# A nanobody against a TetR/AcrR family regulator

The binder covers a largely helical surface of a TetR/AcrR family transcriptional regulator from Rhodobacterales. One part is the face of a helix near the N-terminus, where polar and charged side chains mix with alanine and leucine. Beside it lies a hydrophobic pocket, formed by several helices and bordered by a proline-rich loop.

Target sequence: MSEAKNTGSGLSTRHRILNAAETLARTLGPANISLDAVAAAAGVSKGGLLYHFPSKARLLEGVVENHLKNLDISLKKQENSGQKNAVIISYLQHFLDEQDRNTHPPSGLLAALAENPQMLTPVREHTAVFLQRIRSNASDPDLATLAYLAVDGLRSAELLGTQVLGAAERRELIKRAMRCLADQPDRPPAVPPR

Starting nanobody (VHH): QVQLQESGGGLVQAGGSLRLSCAASGSTFNIDFMGWYRQAPGKEREFVAGIDSEGTTVYADSVKGRFTISRDNAKNTVYLQMNSLKPEDTAVYYCAVAIRSGSLFPFSLFYGKFYWGQGTQVTVSS

The predicted pose of the binder on its target:
Amino acid sequence: MSEAKNTGSGLSTRHRILNAAETLARTLGPANISLDAVAAAAGVSKGGLLYHFPSKARLLEGVVENHLKNLDISLKKQENSGQKNAVIISYLQHFLDEQDRNTHPPSGLLAALAENPQMLTPVREHTAVFLQRIRSNASDPDLATLAYLAVDGLRSAELLGTQVLGAAERRELIKRAMRCLADQPDRPPAVPPR
Amino acid sequence: QVQLQESGGGLVQAGGSLRLSCAASGSTFNIDFMGWYRQAPGKEREFVAGIDSEGTTVYADSVKGRFTISRDNAKNTVYLQMNSLKPEDTAVYYCAVAIRSGSLFPFSLFYGKFYWGQGTQVTVSS
Repeated sequence: MSEAKNTGSGLSTRHRILNAAETLARTLGPANISLDAVAAAAGVSKGGLLYHFPSKARLLEGVVENHLKNLDISLKKQENSGQKNAVIISYLQHFLDEQDRNTHPPSGLLAALAENPQMLTPVREHTAVFLQRIRSNASDPDLATLAYLAVDGLRSAELLGTQVLGAAERRELIKRAMRCLADQPDRPPAVPPR
Repeated sequence: QVQLQESGGGLVQAGGSLRLSCAASGSTFNIDFMGWYRQAPGKEREFVAGIDSEGTTVYADSVKGRFTISRDNAKNTVYLQMNSLKPEDTAVYYCAVAIRSGSLFPFSLFYGKFYWGQGTQVTVSS
């Protein structure tokens, strides 16, 4: 009654499950995936899936964690330029590039976040680290923080369906922030940390 | 806009092989995932196989070991080699493409735009 579980793959079973879930989340939206669909797509039994991820919430958390690992690698590569403000300027530029492609939150993302708050824990941890790197790289850490928060606000408004600024307005605001960052000399934080 | 052109479907006897192709054209920058889904009569559409831009592949259990997905990034084309076909593989096969947002923020994983092809019929006779 023993049979090899791993046929033709060099990836761990956990990795195969995460890749399948990511693919389905991209194509169907995170609210519309199911553990049965992921197990079928990954080529594992339902029980094999549940051994690694006992719930949809844990599975989605794992997908986010895996994505954040790759995101962190990409962000660190840009920090290797060595120039002041490279981290925040690169982040703002990527936001502008995304706006040119007219991409929007998928249907059901807000509902999936509400149903699966565990997804937010790794996001908060990643965000704290990323913001610290932005501030450490910046000529004016408070101005860079304001620029980061502007992008965060625009993305949050899009997710919540409360965005009132048109695409041209959003673009010009972010371009203005980039110009302000480029023109600033080194400054200490305006408010000392507590 | 992305346009998808599928080809390679048809009628084949059980045990036979087919190779599906899907070429993406138009605004194809940042194509991240390419994949195949299928829908049999009276059933819901189901995932068959997918491949990301780095070549990582995912297969549905029902096709693993029989189907092979591959991609040519220079041509923005995805292929599905289907071997040892069974009558239960009979379905309309749909190409799907996801364009990643490219933004460096936590939920960018779920942002992007998704495109479907019009589908190609695969019929496996017993």

Residues are numbered sequentially along each chain, without an antibody numbering scheme. All structures and outcomes here are computed, and none has been checked by experiment.

At the start, the binder's CDR1, CDR2 and nearby framework lie against the N-terminal helical region, while CDR3 reaches into the pocket. Each variant is made from the current lead, the best design so far, and compared with it. Mutations always refer to the binder.

## F107H

Predicted affinity decreases with F107H. In the starting design, this CDR3 phenylalanine rests against target L113, L120 and V123. The variant cannot be placed reliably, so its contacts are unknown, but a smaller, more polar ring probably suits these aliphatic neighbours poorly.

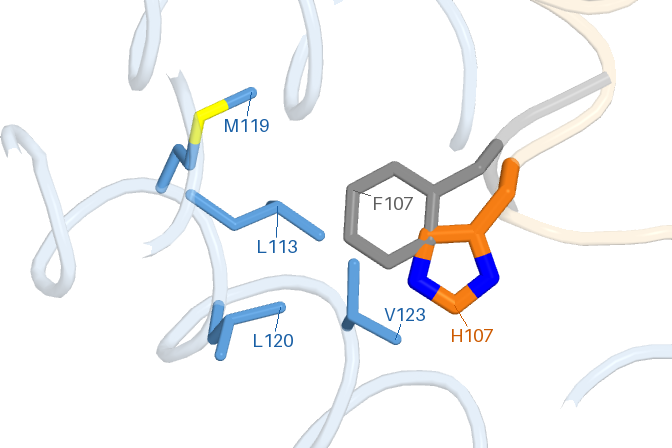
F107H beside target L113, M119, L120 and V123, with the old side chain in gray, the new one in orange and target residues in blue. These views use one predicted model apiece and draw its polar contacts as dashes; the text counts only contacts that most of the models share.

## Y111D

Y111D lowers predicted affinity. The CDR3 tyrosine lies along target H104, P105, P106 and L109, and no dependable pose emerges with aspartate. Aromatic rings stack well against proline, and a short carboxylate likely gives up that broad contact.

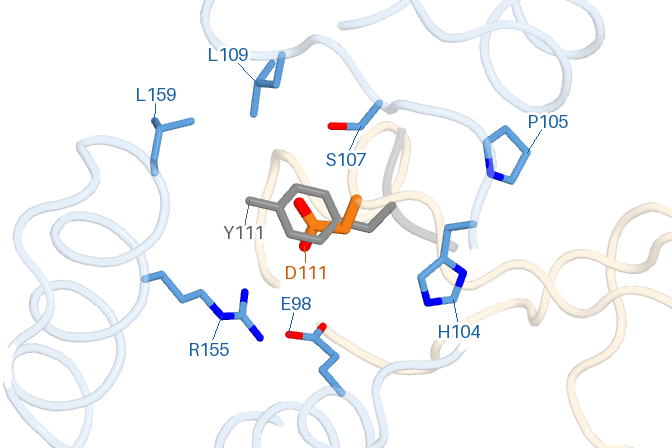
Y111D with target E98, H104, P105, L109 and R155.

## R100S

With R100S, predicted affinity is about unchanged. R100, in CDR3, forms a salt bridge with target E22 but also lies against the like-charged target R26. Serine may remove an attraction and a repulsion together, although the variant's pose is too uncertain to confirm this. The starting design remains the current lead.

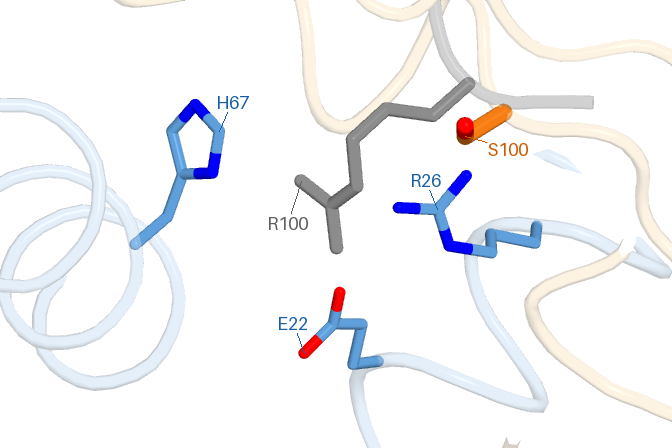
R100S with target E22, R26 and H67.

## G102T + Y111S

Together, G102T + Y111S decrease predicted affinity. In CDR3, G102 only grazes target H94, E98 and R101, whereas Y111 covers the proline-rich loop. The variant has no trustworthy placement. Losing the ring would fit the Y111D result, but threonine could also restrict a backbone that glycine leaves flexible, and the two effects cannot be separated.

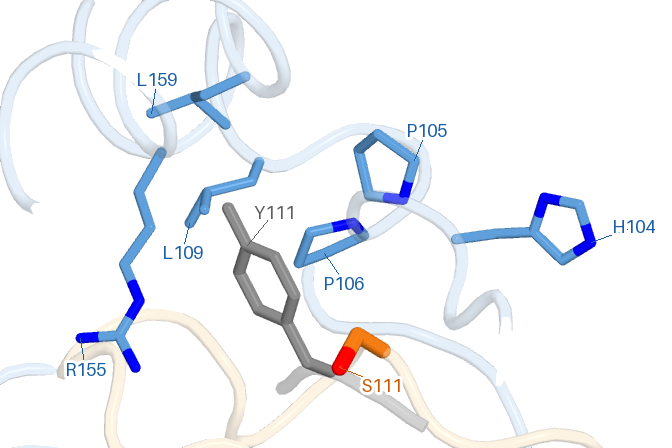
The Y111S mutation with target H104, P105, P106 and L109.

## F33I + V58I

Predicted affinity increases with F33I + V58I, and this variant becomes the current lead. In CDR1, F33 touches target E22 and R26, while I33 meets R26 and T27. In CDR2, position 58 moves from target N19, A20 and A41 to T23 and L24.

The framework shifts too. Binder F47 trades target T23 for T27 and L28, and binder Y37 now hydrogen-bonds to the backbone of T27 instead of its side chain. The two isoleucines seem to reseat the binder along the helix, though this variant alone cannot divide the credit.

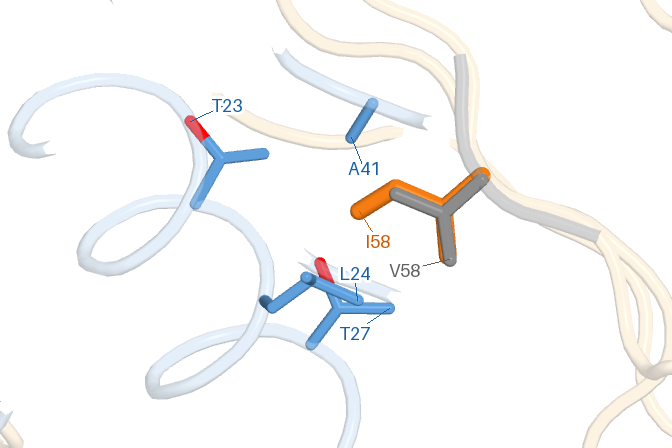
V58I in superposed binders, with target T23, L24, T27 and A41.

## D32E + I58S

A large decrease in predicted affinity follows D32E + I58S. In the current lead, D32 of CDR1 forms a salt bridge with target R26, and I58 covers target T23 and L24. The variant's binding mode is unresolved. Glutamate keeps the charge but changes its reach, and serine removes most of a hydrophobic side chain, so either could be responsible.

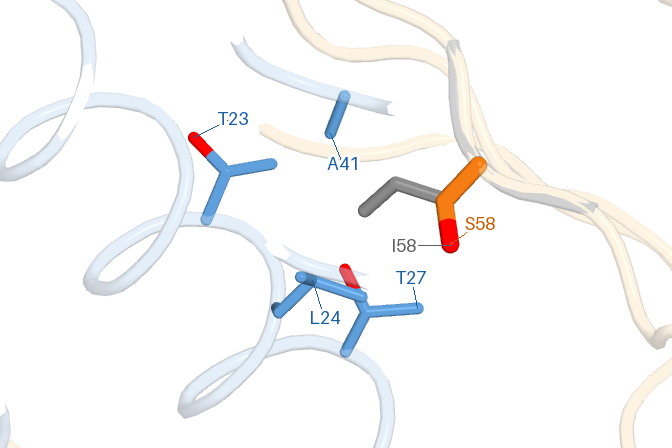
I58S in superposed binders, with target T23, L24, T27 and A41.

## I33F

Restoring phenylalanine through I33F decreases predicted affinity. Isoleucine contacts target R26 and T27, whereas the ring sits against T23 and T27. Binder F114 gains contact with T27, but binder F47 loses it, and binder D52 loses its hydrogen bond and packing with target T23.

The bulkier ring appears to disturb its neighbours. Because I58 stays in place, this comparison shows that I33 itself helps in the current lead.

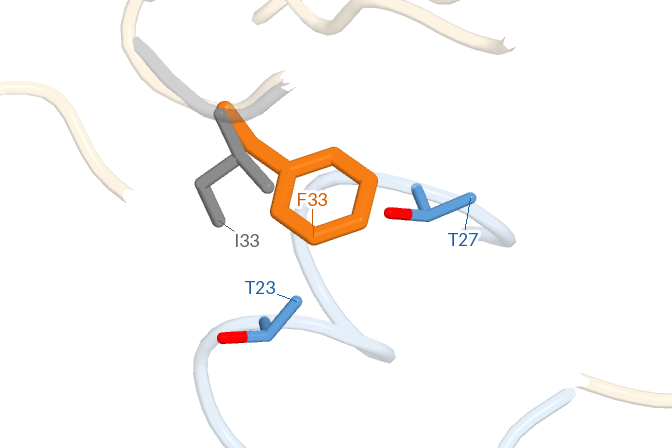
I33F in superposed binders, with target T23 and T27.

## F105R

Predicted affinity decreases sharply with F105R. The CDR3 phenylalanine lies against target E98 and R155, and the arginine variant yields no reliable complex. Arginine could in principle pair with E98, but it would also bring positive charge close to R155. A neutral ring probably fits better between these opposite charges.

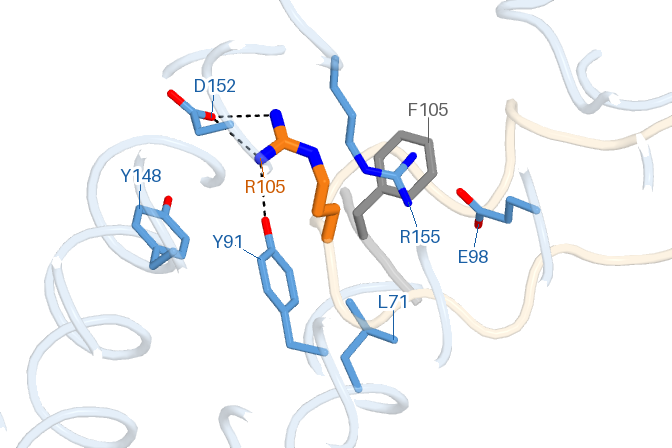
F105R with target L71, Y91, E98 and R155.

## I33Q

I33Q brings a steep decrease in predicted affinity. The isoleucine's contacts with target R26 and T27 have no clear counterpart, since the variant's position is uncertain. Although both target residues are polar, they offer nonpolar carbon surfaces, which a branched hydrocarbon may cover better than a flexible amide does.

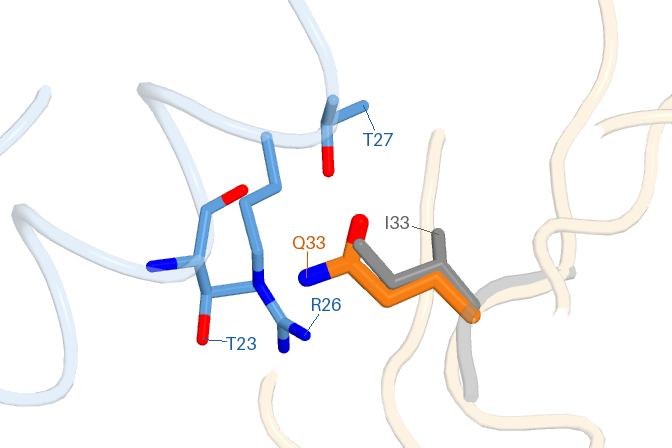
I33Q in superposed binders, with target T23, R26 and T27.

## T56I

T56I increases predicted affinity and is carried forward. The CDR2 threonine only brushes target A41, while isoleucine reaches N19, A20, T23 and A41. Exchanging a hydroxyl for a larger hydrocarbon group likely fills unused space over the small alanines.

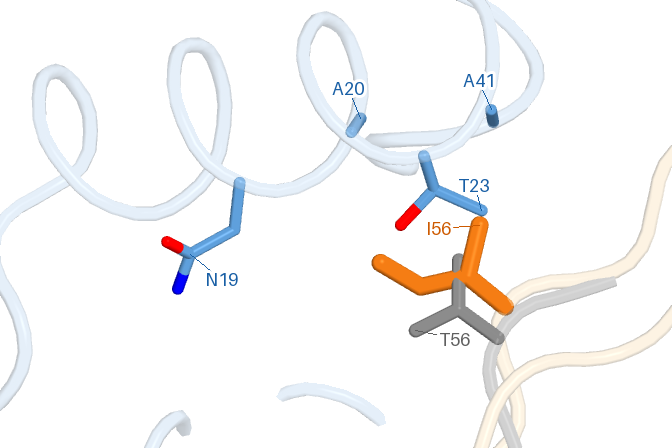
T56I with target N19, A20, T23 and A41.

## T57K + F114Y

With T57K + F114Y, predicted affinity increases, and both mutations join the current lead. Position 57, in CDR2, makes only marginal contact with target A41 before and after. In CDR3, F114 scarcely reaches target R26, but Y114 hydrogen-bonds to its backbone. That bond is a plausible source of the gain, although neither mutation is tested alone.

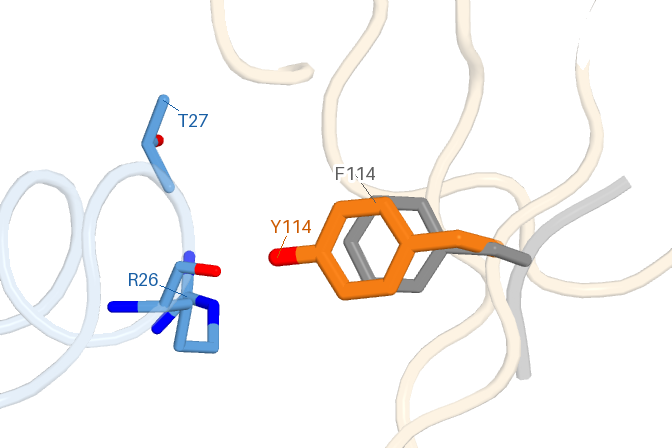
The F114Y mutation with target R26 and T27.

## I33W + Y114L

The pair I33W + Y114L greatly decreases predicted affinity, and no convincing pose is found. Tryptophan puts an even larger ring than phenylalanine where I33 fits against target R26 and T27. Leucine lacks the hydroxyl that links Y114 to the R26 backbone. Crowding, the missing bond or both could explain the result.

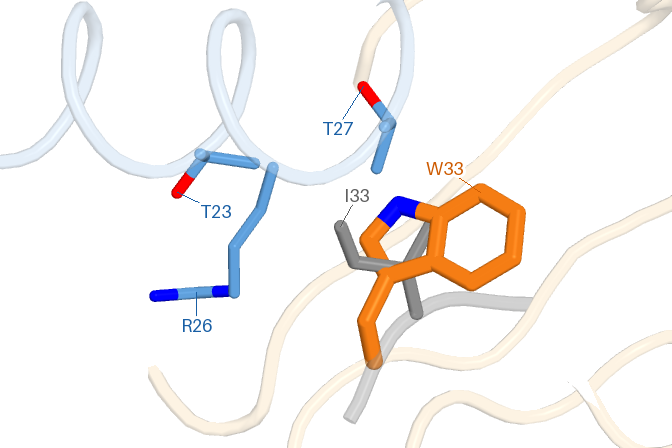
The I33W mutation with target T23, R26 and T27.

## Y111D in the current lead

Predicted affinity decreases when Y111D is made in this background. Tyrosine spans target H104, P105 and P106, while aspartate keeps only P106 and sits near the negatively charged target E98.

Elsewhere, binder F107 gains contact with target L109, and binder L109 with target R26. However, binder I56 loses target T23, binder L104 loses target L71, and binder P106 loses its backbone hydrogen bond to target H67. Reduced coverage of the loop fits every replacement tried at 111, and charge repulsion may add to the cost of aspartate.

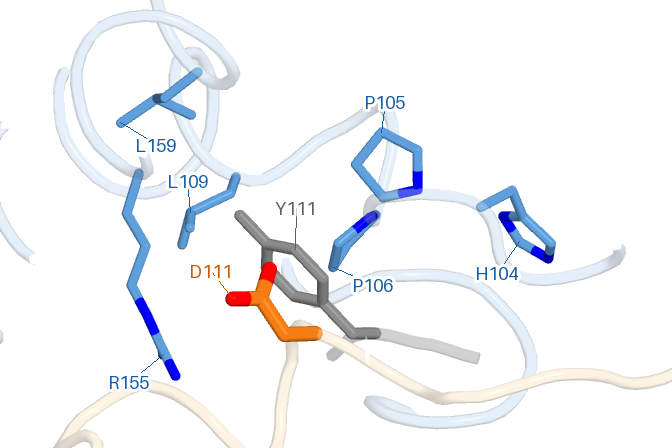
Y111D with target H104, P105, P106 and L109.

## D52N

For D52N, predicted affinity increases, making this variant the current lead. The CDR2 aspartate touches and hydrogen-bonds to target T23. Asparagine bonds to both T23 and N19, and nearby binder E54 gains hydrogen bonds to target H15 and N19.

Binder I33 shifts from target T27 to T23, while binder I56 loses target T23 and binder F110 loses target A25. An amide can donate as well as accept hydrogen bonds, which probably supports the wider polar network and outweighs the lost packing.

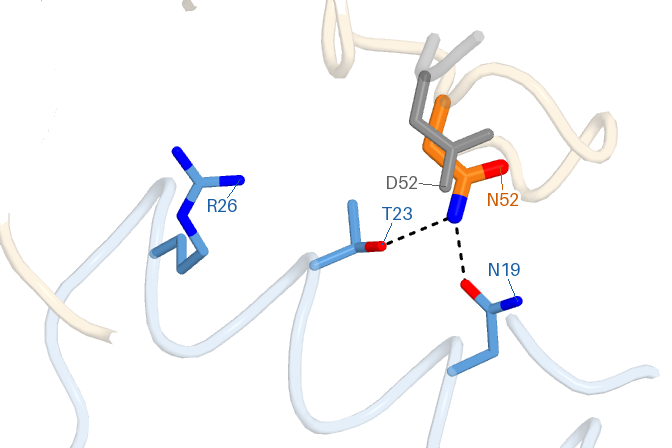
D52N with target N19, T23 and R26.

## I33F alongside N52

In the N52 background, I33F decreases predicted affinity. Isoleucine contacts target T23 and R26, while phenylalanine contacts T23 and T27. Binder L109 gains target V63 and binder Y111 gains a backbone hydrogen bond to target R26, but binder I58 loses target T27. As before, the ring gives up R26 and seems to displace a neighbour from T27.

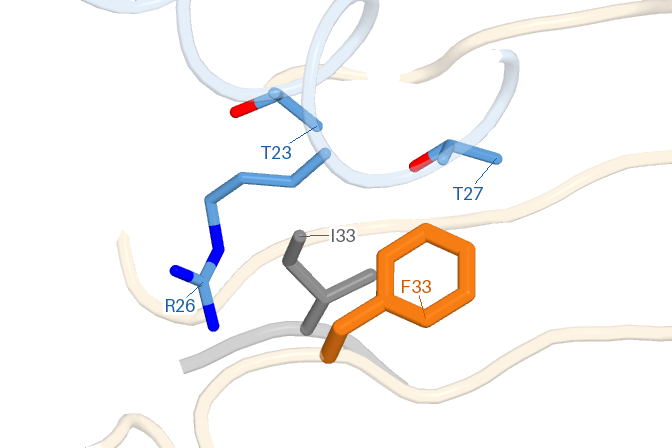
I33F with target T23, R26 and T27.

## The resulting design

The best design overall carries F33I + D52N + T56I + T57K + V58I + F114Y. Its predicted affinity is far higher than that of the start, and its interface is modelled with confidence.

Final sequence: QVQLQESGGGLVQAGGSLRLSCAASGSTFNIDIMGWYRQAPGKEREFVAGINSEGIKIYADSVKGRFTISRDNAKNTVYLQMNSLKPEDTAVYYCAVAIRSGSLFPFSLFYGKYYWGQGTQVTVSS

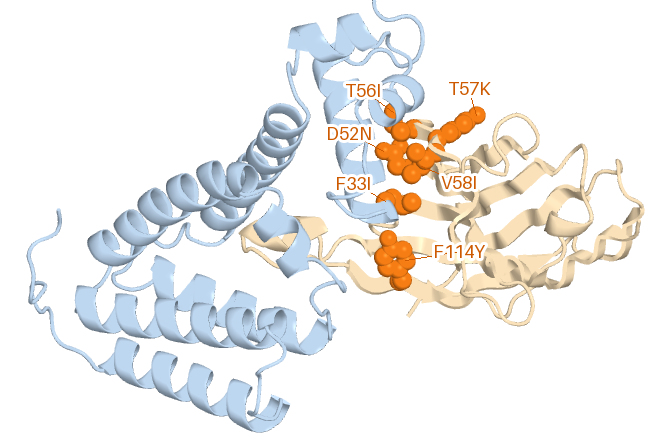
The whole final complex, with the target in pale blue, the binder in pale orange and side chains that differ from the start as orange spheres.

## What the predictions favor

Along the target's N-terminal helix, the predictions favor branched aliphatic side chains. Isoleucine is preferred at binder position 33, against target T23 and R26, and at 56, over target N19 and A20. Binder I58 covers target T23, L24 and T27, though its contribution is never isolated.

Polar contacts surround this patch. A neutral amide at binder 52 bridges target N19 and T23, with binder E54 reaching target H15 and N19. Binder D32 pairs with target R26, and binder Y114 bonds to the R26 backbone. The evidence for D32, Y114 and K57 comes only from paired mutations, and R100 shows no clear advantage over serine.

In CDR3, the predictions favor keeping the aromatic rings: F105 against target R155, F107 among target L113, L120 and V123, and Y111 along the proline-rich loop. Binder L104, P106, S108, L109 and F110 also contact the target, but are untested here. The changes to avoid are a bulky ring or a polar amide at 33, a positive charge at 105, a polar ring at 107, and a short polar or acidic side chain at 111.